The starting design is a 75-residue helical minibinder modelled against a bacterial short subunit dehydrogenase. Its helix 2 runs past target Ile34, Tyr35, Lys39 and Leu20 toward Ile114 and Leu115. Helix 3 meets the target strand around Ile18, and helix 4 lies against target Ala37 and Thr38. All structures and outcomes here are model predictions, untested by experiment.

Target sequence: MTQAALPILRAQGHGHIIQLSSVLGVWSLPTLGIYNATKFAVEGLSEALASEVKDFGIHVTLIEPNGYKTEFGGSSAVFGDQLDVYNPLKESLTKIEGLGPDDYGTPEATVPAILTLIDSENPPLRLFLGKLGYVKTERVYGEKLQQWKEWKDVSEAAHG

Starting binder: MTLDELLDEYGITDPENREIIRFALEEQRELSELLADAVGPVIGPEEAQRLFQGPYDDYEEKARAVLRPVKAMLQ

Mutations are always in the binder, and each variant is compared with the parent sequence, meaning the best design so far.

The first variant is p.Leu34Ala/p.Leu51Phe/p.Lys62Phe. Leu34 has no stable contact, Lys62 grazes target Gln19, and Leu51 touches target His16 and Ile118 while hydrogen bonding to Ile18, backbone to backbone. The variant is predicted to be a comparable hit, so the parent stays. Ala34 reaches target Pro107 and Phe62 meets Val42, while Phe51 touches Ile18 and Ile118 without the backbone bond. Gains and losses may cancel.

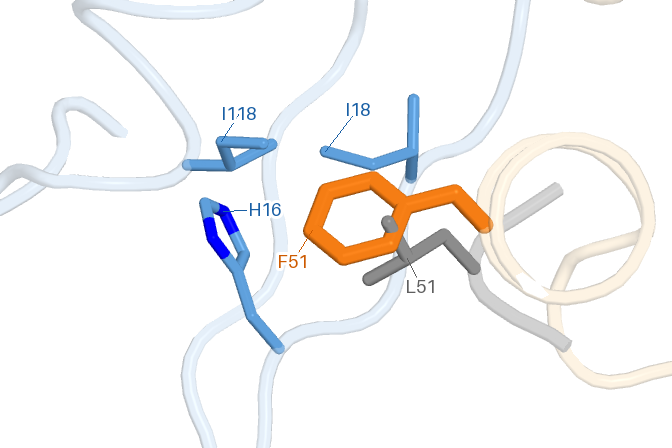
Close-up of p.Leu51Phe with target His16, Ile18 and Ile118, showing the old side chain in gray, the new in orange and the target in blue. Throughout, dashed lines are the polar contacts of just the one model drawn; the text follows the consensus of the predictions, so the two can differ.

Next, p.Phe52Met replaces a helix 3 ring resting against target Ile18 and Leu20. The modelled hold on the target loosens. Met52 only brushes target Leu20 and Ile114, and binder Leu51 loses its backbone bond. A flexible chain probably braces this hydrophobic patch less well than a ring.

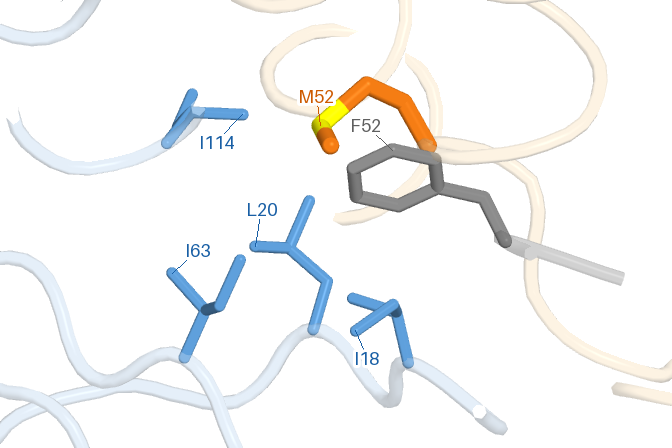
The p.Phe52Met site with target Ile18, Leu20, Ile63 and Ile114.

In helix 4, p.Lys62Asp reverses the charge of the lysine skimming target Gln19. It has essentially no predicted effect on binding and is not kept. Asp62 finds no lasting partner, suggesting that charge matters little here.

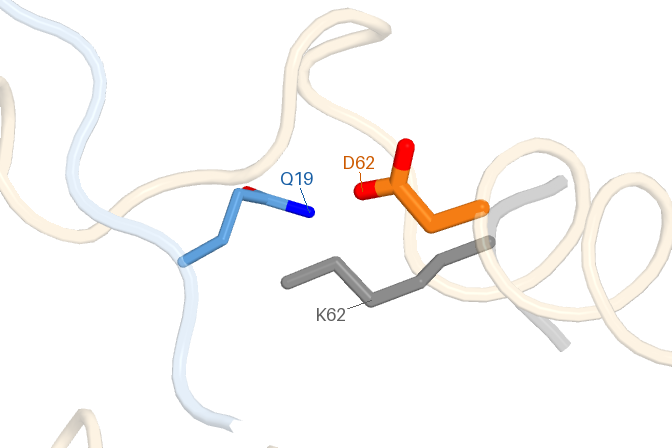
The p.Lys62Asp site with target Gln19.

With p.Leu35Ile/p.Met73Leu/p.Leu74Gln, the old side chains touch target Leu20, Ala37 and Ile34, respectively. Affinity is estimated to be lower than the parent's. Ile35 meets target Ile114 and Leu73 retains Ala37, but Gln74 makes no consistent contact. Losing the hydrophobic partner of target Ile34 is a plausible cause, though it is not isolated.

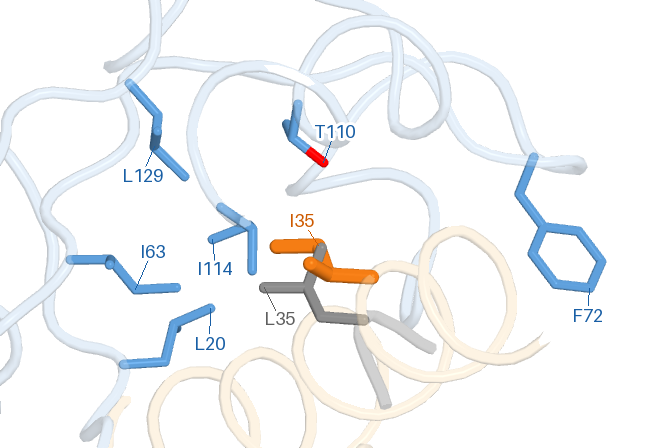
The p.Leu35Ile site with target Leu20, Ile63, Phe72, Thr110, Ile114 and Leu129.

Mutation p.Pro69Phe alters a helix 4 proline in faint contact with target Ala41. In terms of predicted binding, it is a step backward. The complex cannot be modelled reliably, so the idea that the ring lacks room is only a guess.

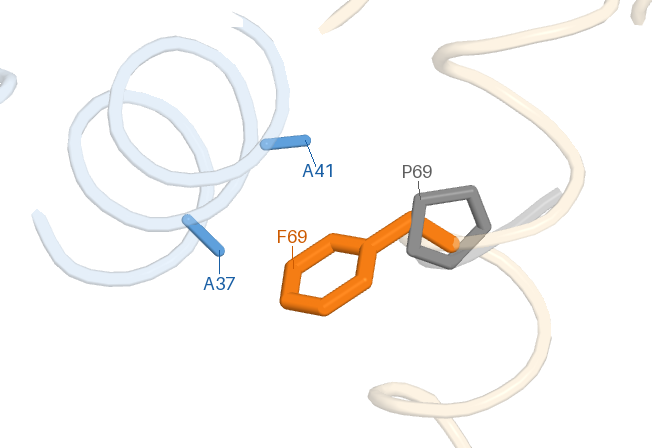
The p.Pro69Phe site with target Ala37 and Ala41.

In p.Leu35Met/p.Val39Trp/p.Pro55Leu, Leu35 starts against target Leu20, Val39 against Ile114 and Leu115, and the loop residue Pro55 against Leu49. We'd expect binding to be far weaker than the parent's. No trustworthy pose emerges. Tryptophan may overfill the valine's space, but any of the three could be responsible.

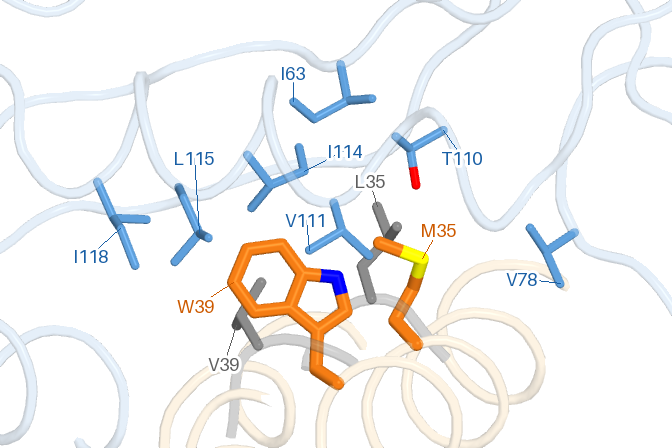
The p.Val39Trp/p.Leu35Met sites with target Ile63, Val78, Thr110, Val111, Ile114, Leu115 and Ile118.

On its own, p.Val39Gln changes that same helix 2 valine beside target Ile114 and Leu115. This binder is computed to be a far weaker hit, and its placement is again uncertain. A polar amide probably suits these aliphatic neighbours poorly. Together, the two replacements suggest a need for something compact and nonpolar.

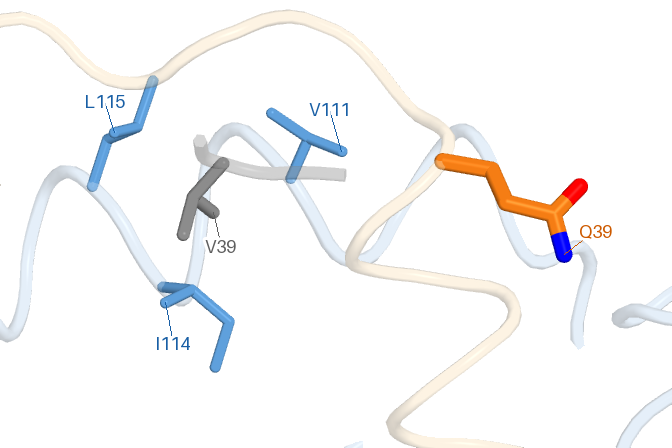
The p.Val39Gln variant laid onto the earlier design's pose, with target Val111, Ile114 and Leu115.

Also in helix 2, p.Arg22Lys/p.Ser32Thr changes an arginine grazing target Tyr86 and a serine lying against target Leu20. The predicted hold tightens, and this becomes the parent sequence. Lys22 has no regular partner and Thr32 only skims Leu20, so the contacts do not explain the gain.

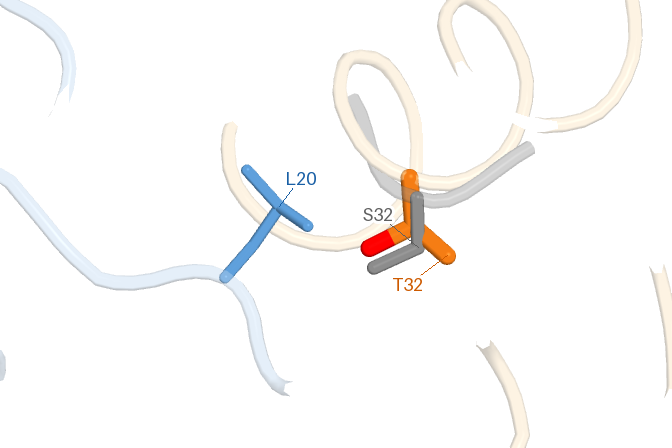
The p.Ser32Thr site with target Leu20.

In the loop after helix 3, p.Gly54Met adds a side chain where glycine lightly touches target Ala5, Ile17 and Gln19. It is predicted to weaken binding. Met54 engages nothing consistently, while binder Val39 loses target Leu115 and binder Leu51 loses target His16. The loop may need glycine's small size or backbone freedom.

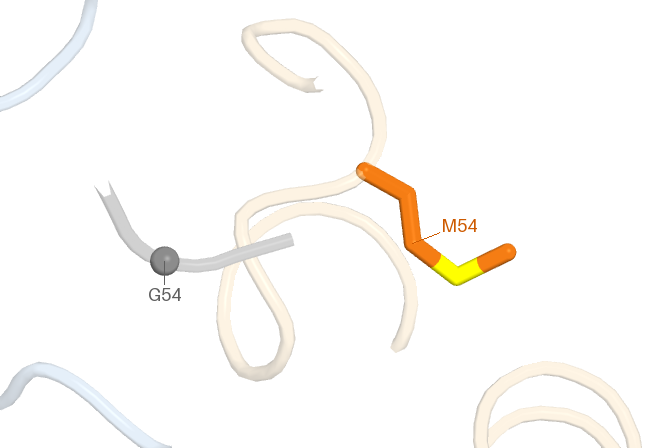
The p.Gly54Met site, with the old binder laid onto the new pose and no target residue close enough to draw.

Mutation p.Ala24Ser adds a hydroxyl to helix 2, where alanine nestles against target Tyr35 and Thr38 and its backbone hydrogen bonds to Lys39. Estimated affinity is higher than the parent's, and the mutation is carried forward. Ser24 preserves those contacts and adds hydrogen bonds to target Thr38 and Lys39. It seems small enough to fit while satisfying nearby polar groups.

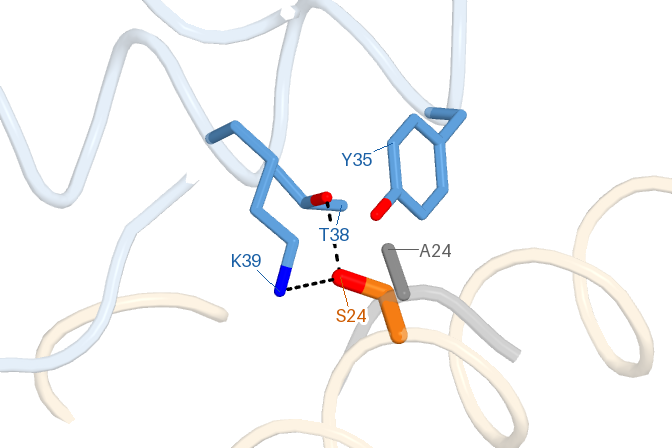
The p.Ala24Ser site with target Tyr35, Thr38 and Lys39.

In p.Glu19Lys/p.Glu27His/p.Asp57Gly, Glu19 has no persistent contact in the current parent and Asp57 brushes target Thr2. Glu27 hydrogen bonds to target Tyr35 and forms a salt bridge with Lys39. For predicted binding, the variant is a large step backward. His27 merely grazes Tyr35, and Lys19 and Gly57 have no stable partners. The lost carboxylate is the likeliest cause, although three acidic residues go at once.

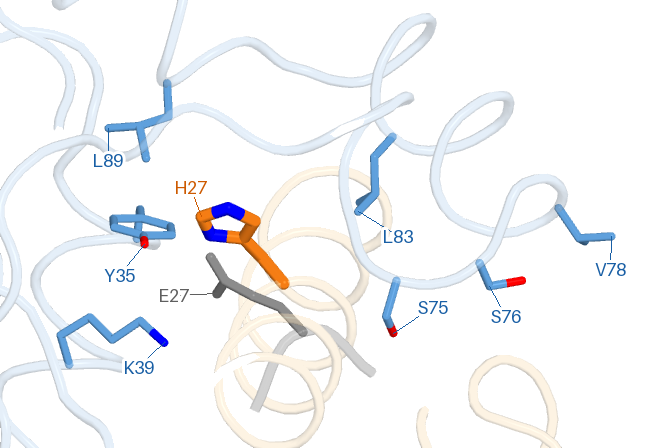
The p.Glu27His site with target Tyr35, Lys39, Ser75, Ser76, Val78, Leu83 and Leu89.

The p.Glu27Ile/p.Glu30Arg variant replaces the same partner of target Tyr35 and Lys39, plus a glutamate skimming target Phe72. We'd expect much weaker binding than the parent's. Ile27 touches target Phe79 and Arg30 brushes Gln82, but the salt bridge and hydrogen bond are gone. Both variants lacking Glu27 point to its importance, though neither changes it alone.

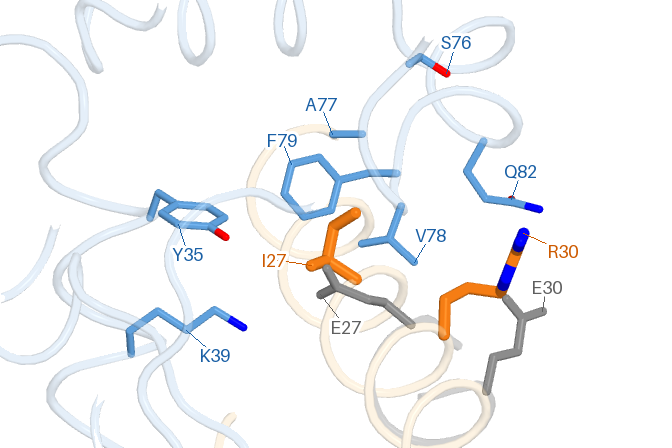
The p.Glu27Ile/p.Glu30Arg sites with target Tyr35, Lys39, Ser76, Ala77, Val78, Phe79 and Gln82.

With p.Pro55Gly/p.Glu61Arg, the outgoing proline rests on target Ile17 and Leu49, and the glutamate hydrogen bonds to target Thr2. This binder is predicted to be a far weaker hit. Neither new residue keeps a target contact. Lost packing, a floppier loop and the missing hydrogen bond could all contribute.

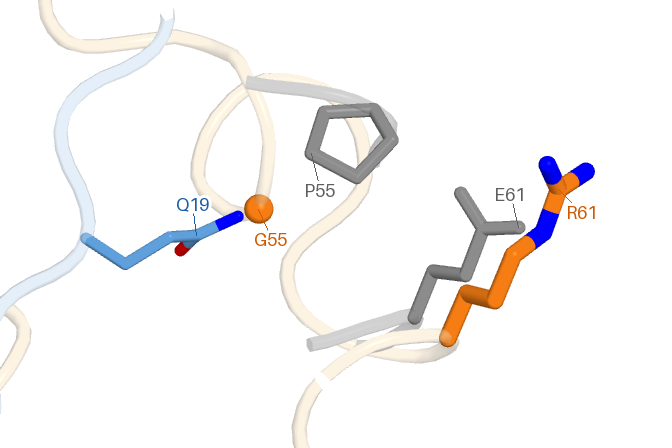
The p.Pro55Gly/p.Glu61Arg sites with target Gln19, the old binder laid onto the new pose.

Back in helix 3, p.Leu51Tyr replaces the leucine that touches target His16 and Ile118 and bonds to Ile18's backbone. The modelled hold is about unchanged, so the parent stays. Tyr51 retains these interactions and adds packing against Ile18. There appears to be room for a ring, but little reward.

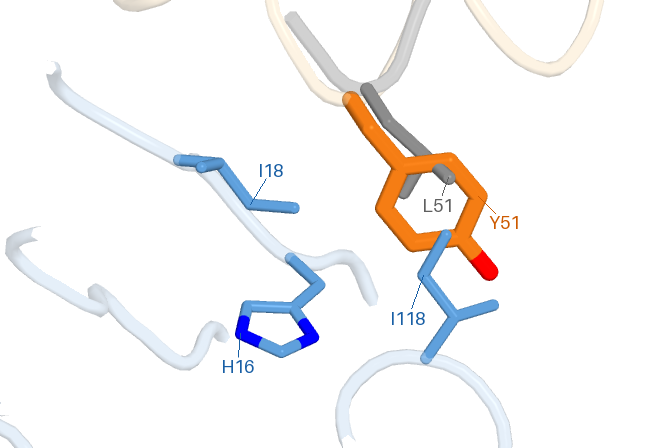
The p.Leu51Tyr site with target His16, Ile18 and Ile118.

Variant p.Pro41Glu/p.Val42Glu/p.Leu51Met changes that leucine along with two helix 2 residues: Pro41, which has no stable contact, and Val42, which touches target Leu115. It is predicted to improve binding and becomes the parent sequence. Glu41 remains unengaged, Glu42 still meets Leu115, and Met51 contacts target His16, Ile18 and Ile118 with the backbone bond intact. Binder Arg50 now reaches target Ala5, and binder Phe52 gains a backbone hydrogen bond to target Gln19. Helix 3 may be better seated, but no single mutation can be credited.

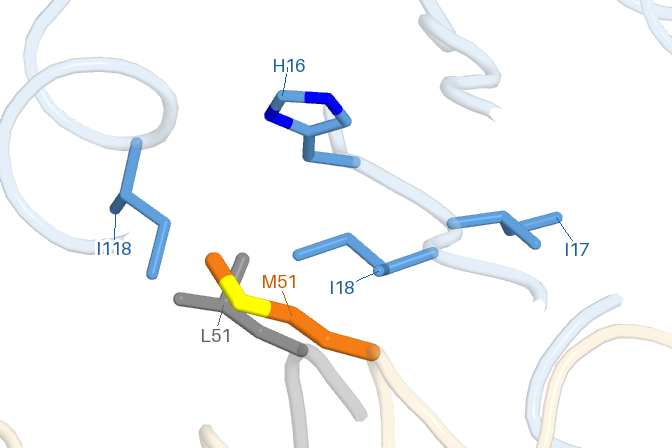
The p.Leu51Met site with target His16, Ile17, Ile18 and Ile118.

Mutation p.Tyr59Phe removes a hydroxyl from a helix 4 residue with no regular target contact. Estimated affinity is close to the parent's, and the mutation is not kept. Phe59 is equally unengaged, which probably explains the indifference.

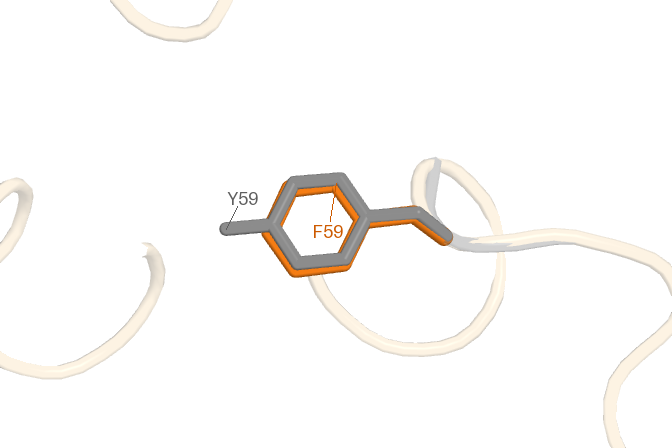
The p.Tyr59Phe site, with no target residue close enough to draw.

The best design overall carries p.Arg22Lys/p.Ala24Ser/p.Ser32Thr/p.Pro41Glu/p.Val42Glu/p.Leu51Met. It is predicted to bind far better than the start, with a confidently modelled interface.

Final binder: MTLDELLDEYGITDPENREIIKFSLEEQRELTELLADAVGEEIGPEEAQRMFQGPYDDYEEKARAVLRPVKAMLQ

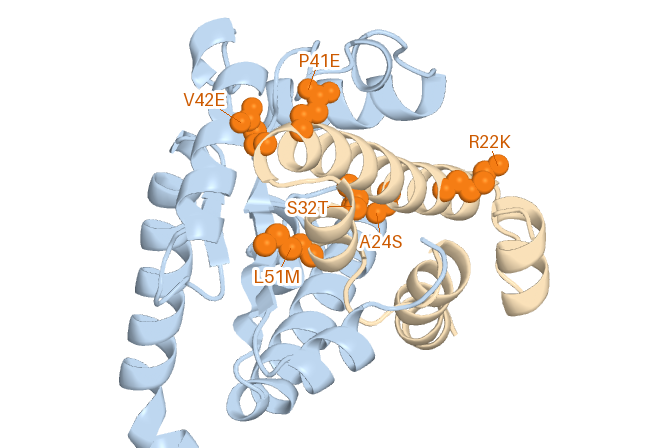
The whole final complex, with the target pale blue, the binder pale orange and side chains that differ from the start as orange spheres.

For this target, the predictions favor a polar anchor amid hydrophobic packing. Binder Ser24 supplies a small hydroxyl for target Thr38 and Lys39, and binder Glu27 a carboxylate for target Tyr35 and Lys39. Around them, they favor compact, nonpolar Val39 against target Ile114, aromatic Phe52 against target Ile18 and Ile114, and probably hydrophobic Leu74 against target Ile34. Binder position 51 accepts leucine, methionine or tyrosine, each preserving the backbone bond to target Ile18, while positions 59 and 62 look tolerant.

On the binder, the models argue against glutamine at 39, methionine at 52 or 54, and phenylalanine at 69. Less certainly, because the evidence comes from combined mutations, they also argue against tryptophan at 39 and against giving up Glu27, Pro55 or Glu61.